User: What surface does this minibinder cover on its target, a DUF3630 domain-containing protein from Chitinophagaceae?

Target sequence: MKPFEYSTFTETVISEDGNLQDFYRLANVLSKTRHVHLMSKEDDAIVVEWHYKYRGDALSLQYSVYNGVTLLYNGKDKKNADKIAGRLRNG

Starting binder: NEDYFSGEELRKLARVARRAIRLLARGKAAGKSKAEIRAAAVELRASLSPEERRLLKRYSRRVNRARRAERERTGEKNLLRQYRKVLRRLIAAQ

A model of the two together, with the target as the first chain:
């Protein structure tokens, strides 16, 4: 096992230069999205990650000072990630 | 994707990326608020050339992917502890 093993989550960039306020706005869109439930929050200033469940799959929204706002999804059907990403970009 | 940085890019990046991670660790040890630490990180990002910013973004994504794998494996929820483990492994792999 190598120290560079990577997460199995599919990453979708929502806002390349999004700030923390954009993150909170997008998190509110997720809270209003059907079948999406907030499970936990992590915040270490430079990175903020809120973890959700979407139809049983792990779905997370990440803010990074360096990466902007990113949607993370570990479900097998990548169309689900695309659907959620579309709602975030339009909401 | 461990193949995306040239050796030259990696050396140039390592100083900036380690400064970014140390900023978080030192700010927390000094008792700075999250807002203060974040503002300092935003200032660091703003001080970089477009090329440096692009490299830092790519590196930060690589580190975040490794950090998330570590979280998935161990259940560790503290982001700073996750980052420290990943950084130690990345340094050891050099």

Reply: It covers a face of strands and loops, where acidic side chains lie among nonpolar ones, mainly using its second and third helices. All structures and outcomes here are computed, not measured. Each candidate edits the parent, meaning the best binder so far, and is compared with it.

User: The first candidate has R45→H and A69→R. Binder R45 forms a salt bridge with target D17 and contacts V65 and Y66, while binder A69 rests on target Y6. Would it bind less well?

Reply: Yes, it is predicted to bind less well. The histidine still meets target V65 and Y66 but loses the salt bridge and a hydrogen bond to the V65 backbone. The new arginine only grazes target F9. Either edit could be responsible.

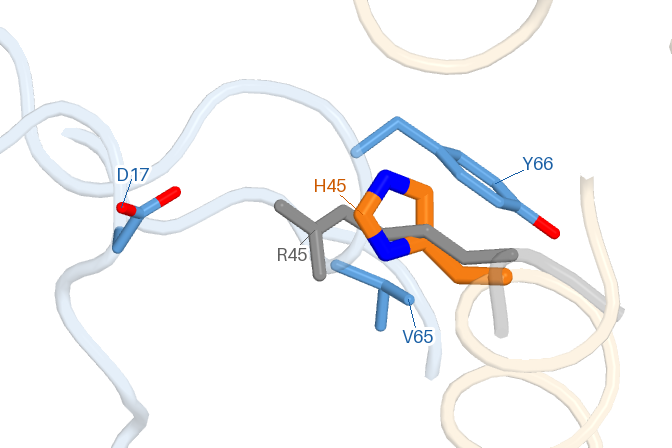
Close-up of R45→H with target D17, V65 and Y66, showing the old side chain in gray, the new in orange and target residues in blue. The close-ups each come from a single predicted structure, whose polar contacts are dashed; only those that persist from model to model count as bonds in the text.

User: Binder L44, in the second helix, only brushes target Y66. With L44→F, would the binder hold on more firmly?

Reply: Yes, more firmly, by prediction, so this becomes the parent. Phenylalanine lies against target Y66, and its larger, flat ring probably covers surface that leucine can hardly reach.

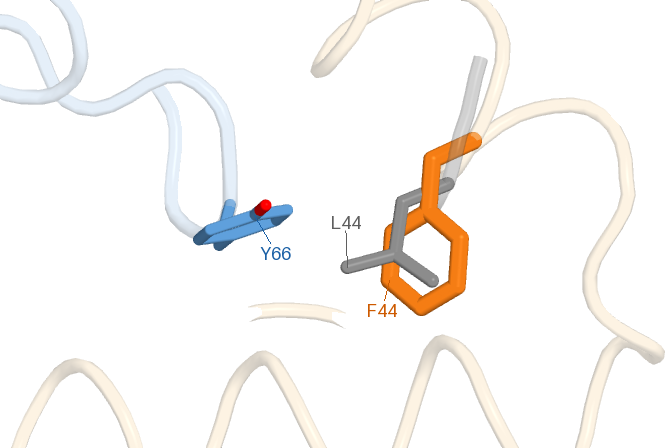
Close-up of L44→F with target Y66.

User: Binder S60, in the third helix, hydrogen-bonds to target N67. How does S60→A fare?

Reply: About equally in the prediction, and the parent stays. Alanine lacks the hydroxyl and makes only glancing contact with target Y66 and N67. That hydrogen bond seems dispensable, or is offset by others appearing elsewhere.

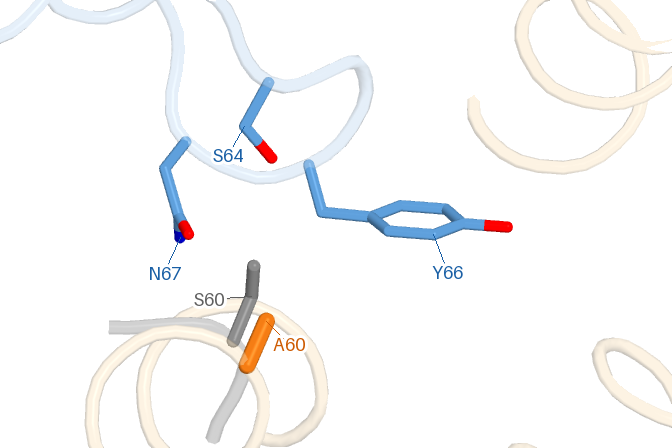
Close-up of S60→A with target S64, Y66 and N67.

User: Binder I37, in the second helix, sits against target A45. Would I37→Y outcompete the parent?

Reply: No, it is predicted to lose heavily. Tyrosine reaches both A45 and I46 of the target, but the binder's third helix loses contacts with target N67. The ring may be too bulky here, disturbing the fit farther along.

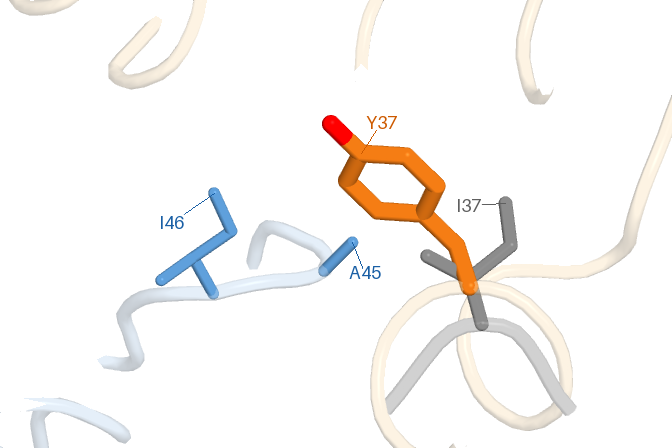
Close-up of I37→Y with target A45 and I46.

User: Binder L56 leans on target Y66, and binder R62 skims target M1 and F4. Is L56→S with R62→A bad news for binding?

Reply: Yes, very bad news, computationally. The binder has no reliable placement, so new contacts cannot be read. Losing a nonpolar partner for target Y66 is a plausible cause, but the two edits are not separated.

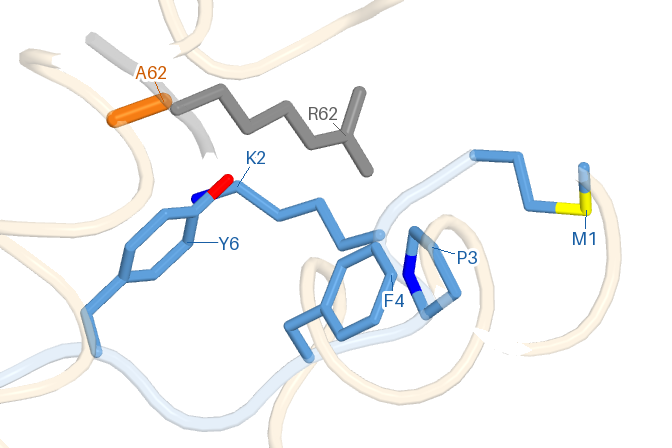
Close-up of R62→A, with the variant laid onto the parent's pose, beside target M1, K2, P3, F4 and Y6.

User: Binder A20 touches target Y66, while binder R61 pairs with target E16 and rests on N67. What is the impact of A20→E with R61→K?

Reply: The predicted impact is negative. Glutamate hydrogen-bonds to target Y66, though binder F44 loses its contact with that ring. Lysine gives up the salt bridge and scarcely reaches target E11 and N67. Either change could account for the decline.

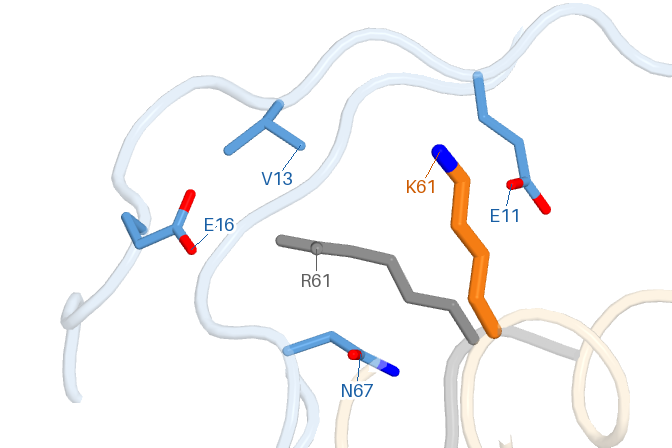
Close-up of R61→K with target E11, V13, E16 and N67.

User: Binder K28 grazes target D44, and binder A41 sits on target V65. Would K28→Q with A41→I bind less well?

Reply: No, the prediction is about level, so neither edit is kept. Glutamine finds no lasting partner. Isoleucine meets target I46, V65 and Y66, but binder F44 loses Y66, so one nonpolar contact may simply replace another.

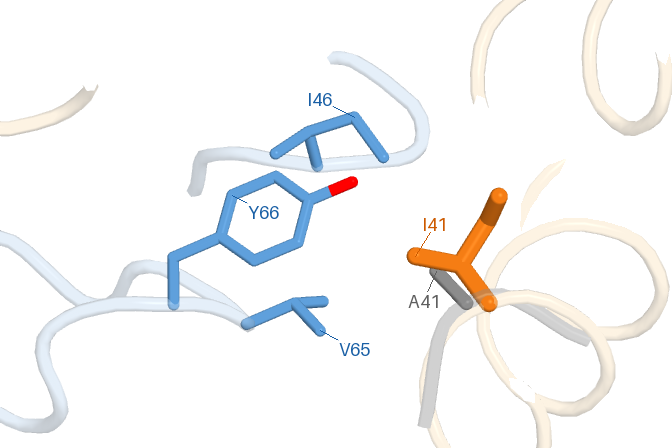
Close-up of A41→I with target I46, V65 and Y66.

User: Binder K57 forms salt bridges with target E16 and D17 and touches N67. Would K57→E give a firmer hold?

Reply: No, the modelled hold is weaker. Despite a backbone hydrogen bond to target N67, glutamate puts negative charge near target E16, and binder R61 loses its own bridge to E16. Repulsion is the likely reason.

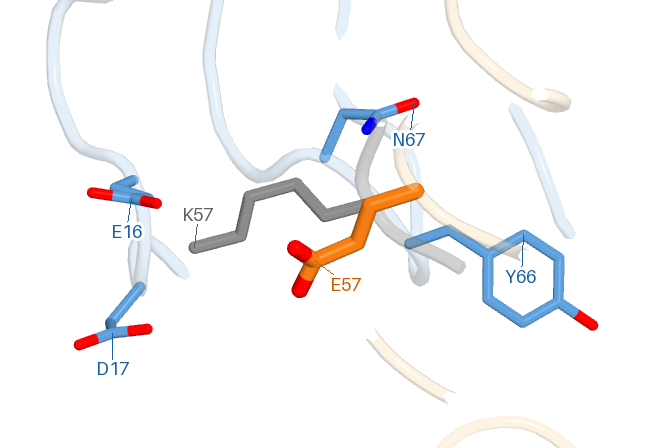
Close-up of K57→E with target E16, D17, Y66 and N67.

User: Binder R38 bridges to target D43, hydrogen-bonds to the A45 backbone and lies against L20 and A45. How does R38→W fare?

Reply: Far worse, as computed. Tryptophan keeps the backbone bond and touches target A45, I46, V47, V48, Y63 and V65, but loses D43 and L20. The site probably suits a flexible, charged side chain better than a rigid ring, however much that ring touches.

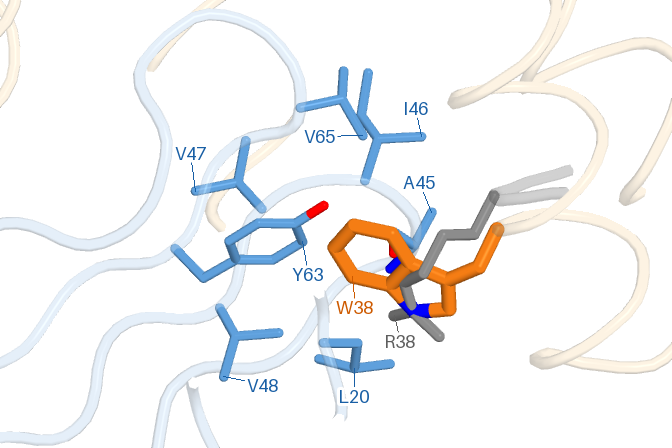
Close-up of R38→W with target L20, A45, I46, V47, V48, Y63 and V65.

User: Binder A41 rests on target V65, and binder L79, in the fourth helix, on target E42 and D44. Would A41→Y with L79→I outcompete the parent?

Reply: No, it is expected to lose by a wide margin. The binder shifts, with tyrosine hydrogen-bonding to target D44 and lying on I46 and V47, while isoleucine keeps no stable contact. Binder V42 and F44 lose target V65 and Y66. Tyrosine may be too large for the original seat, although L79→I could also contribute.

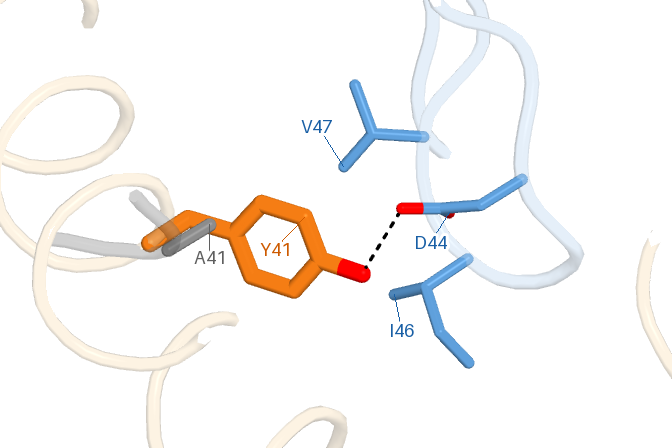
Close-up of A41→Y, with the parent laid onto the new pose, beside target D44, I46 and V47.

User: Binder A69 touches target Y6. Is A69→R by itself bad news?

Reply: No, it is predicted to be neutral, and the parent stays. Arginine makes no persistent contact, so the contact with target Y6 seems to matter little. This points toward R45→H as the first candidate's problem, though that parent was different.

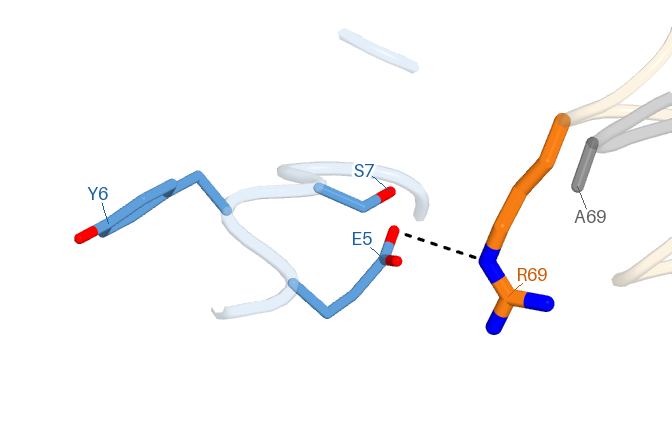
Close-up of A69→R with target E5, Y6 and S7.

User: Binder R11 has no regular target partner, while binder K57 pairs with target E16 and D17 and touches N67. What is the impact of R11→E with K57→R?

Reply: Positive, according to the prediction, and both edits enter the parent. The new arginine bridges to target D17 and lies against E16 and N67, while the glutamate has no steady partner either. The contacts change too little to explain the gain or assign it to one edit.

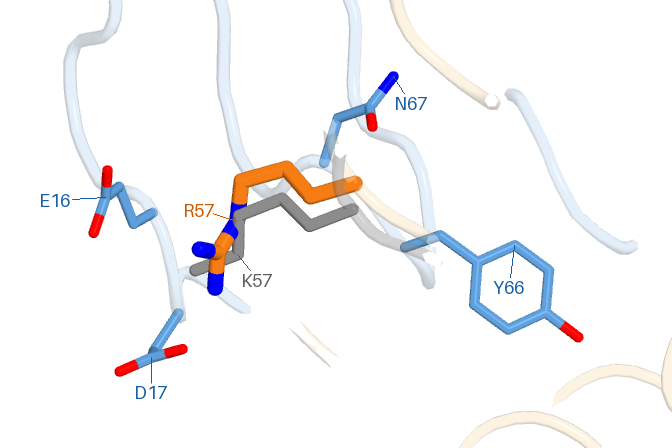
Close-up of K57→R with target E16, D17, Y66 and N67.

User: Binder R45 bridges to target D17 and touches V65 and Y66, and binder R68 lies on target F9 and L72. Would R45→V with R68→Y bind less well?

Reply: No, it is predicted to bind about as well, leaving the parent unchanged. Valine retains only target Y66. Tyrosine keeps target F9 and L72 and adds a hydrogen bond to the target's S60. Either the bridge to D17 is dispensable or the tyrosine makes up for it.

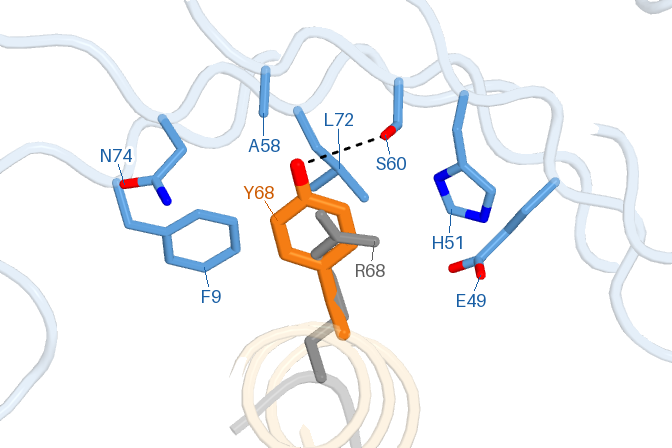
Close-up of R68→Y with target F9, E49, H51, A58, S60, L72 and N74.

User: Binder R61 forms a salt bridge with target E16. With R61→K alone, would the binder hold on more firmly?

Reply: No, less firmly in the model. Lysine loses the bridge and just brushes target V13 and N67. Since the charge is unchanged, arginine's reach and broad hydrogen-bonding tip probably matter. This may also explain the earlier decline when the edit accompanied A20→E.

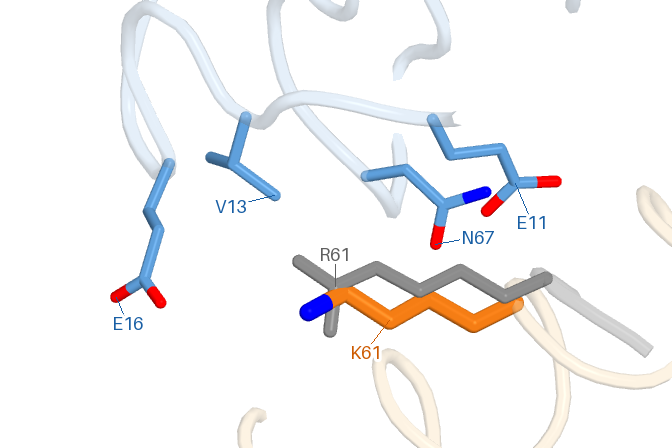
Close-up of R61→K with target E11, V13, E16 and N67.

User: Binder R57 bridges to target D17 and touches E16 and N67, while binder Q82 skims target E42. How does R57→S with Q82→R fare?

Reply: It is predicted to fare better and becomes the parent. Serine touches only target N67, and the new arginine has no consistent partner. Elsewhere, binder R38 regains a salt bridge with target D43 as binder K34 gives one up. The contacts do not clearly explain the gain, but binder position 57 apparently needs no positive charge.

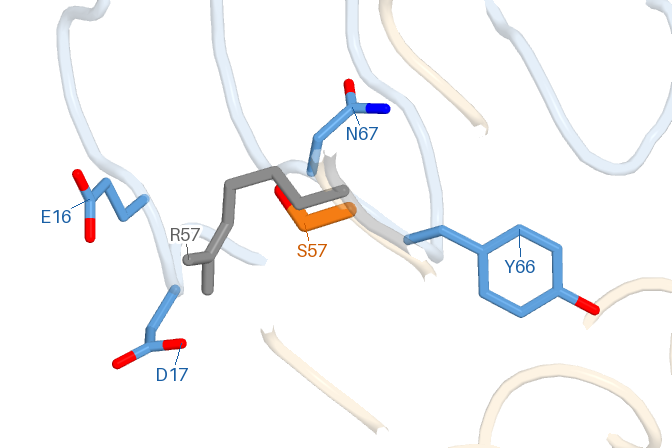
Close-up of R57→S with target E16, D17, Y66 and N67.

User: Binder R68 lies against target F9 and L72. Would R68→I outcompete the parent?

Reply: No, they look evenly matched in the prediction, so the parent stands. Isoleucine keeps target F9 but loses L72. Arginine, tyrosine and isoleucine all touch F9, suggesting that nonpolar contact counts for more here than charge.

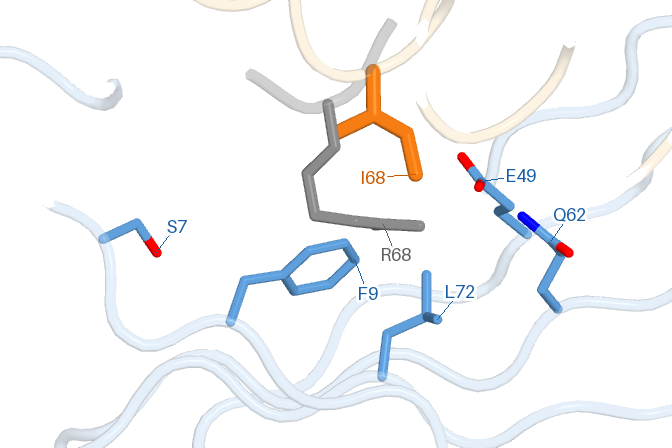
Close-up of R68→I with target S7, F9, E49, Q62 and L72.

User: Which design is best overall, and what does this target want from a binder?

Reply: The best carries R11→E, L44→F, K57→S and Q82→R. It is predicted to bind far better than the starting binder, with a confidently modelled interface.

Final binder: NEDYFSGEELEKLARVARRAIRLLARGKAAGKSKAEIRAAAVEFRASLSPEERRLLSRYSRRVNRARRAERERTGEKNLLRRYRKVLRRLIAAQ

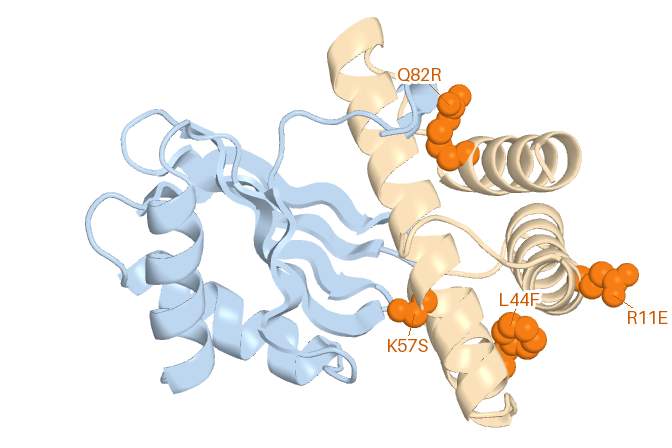
The whole final complex, with the target pale blue, the binder pale orange and side chains that differ from the start as orange spheres.

The predictions favor nonpolar cover for target V65 and Y66, supplied by binder A41, V42, F44 and L56, with the ring at 44 the one gain traced to a single edit. They favor arginine at binder 38, beside target D43 and A45, and at binder 61, which in the final design hydrogen-bonds to target T70 and the N67 backbone. Binder 37 suits a moderately sized aliphatic side chain against target A45.

Binder positions 60, 68 and 69 look more tolerant, and 57 accepts a small neutral residue. The predictions argue against glutamate at 57, lysine at 61 and bulky rings at 37 or 38. Less certainly, because those edits come in pairs, they also disfavor tyrosine at 41, histidine at 45 and serine at 56.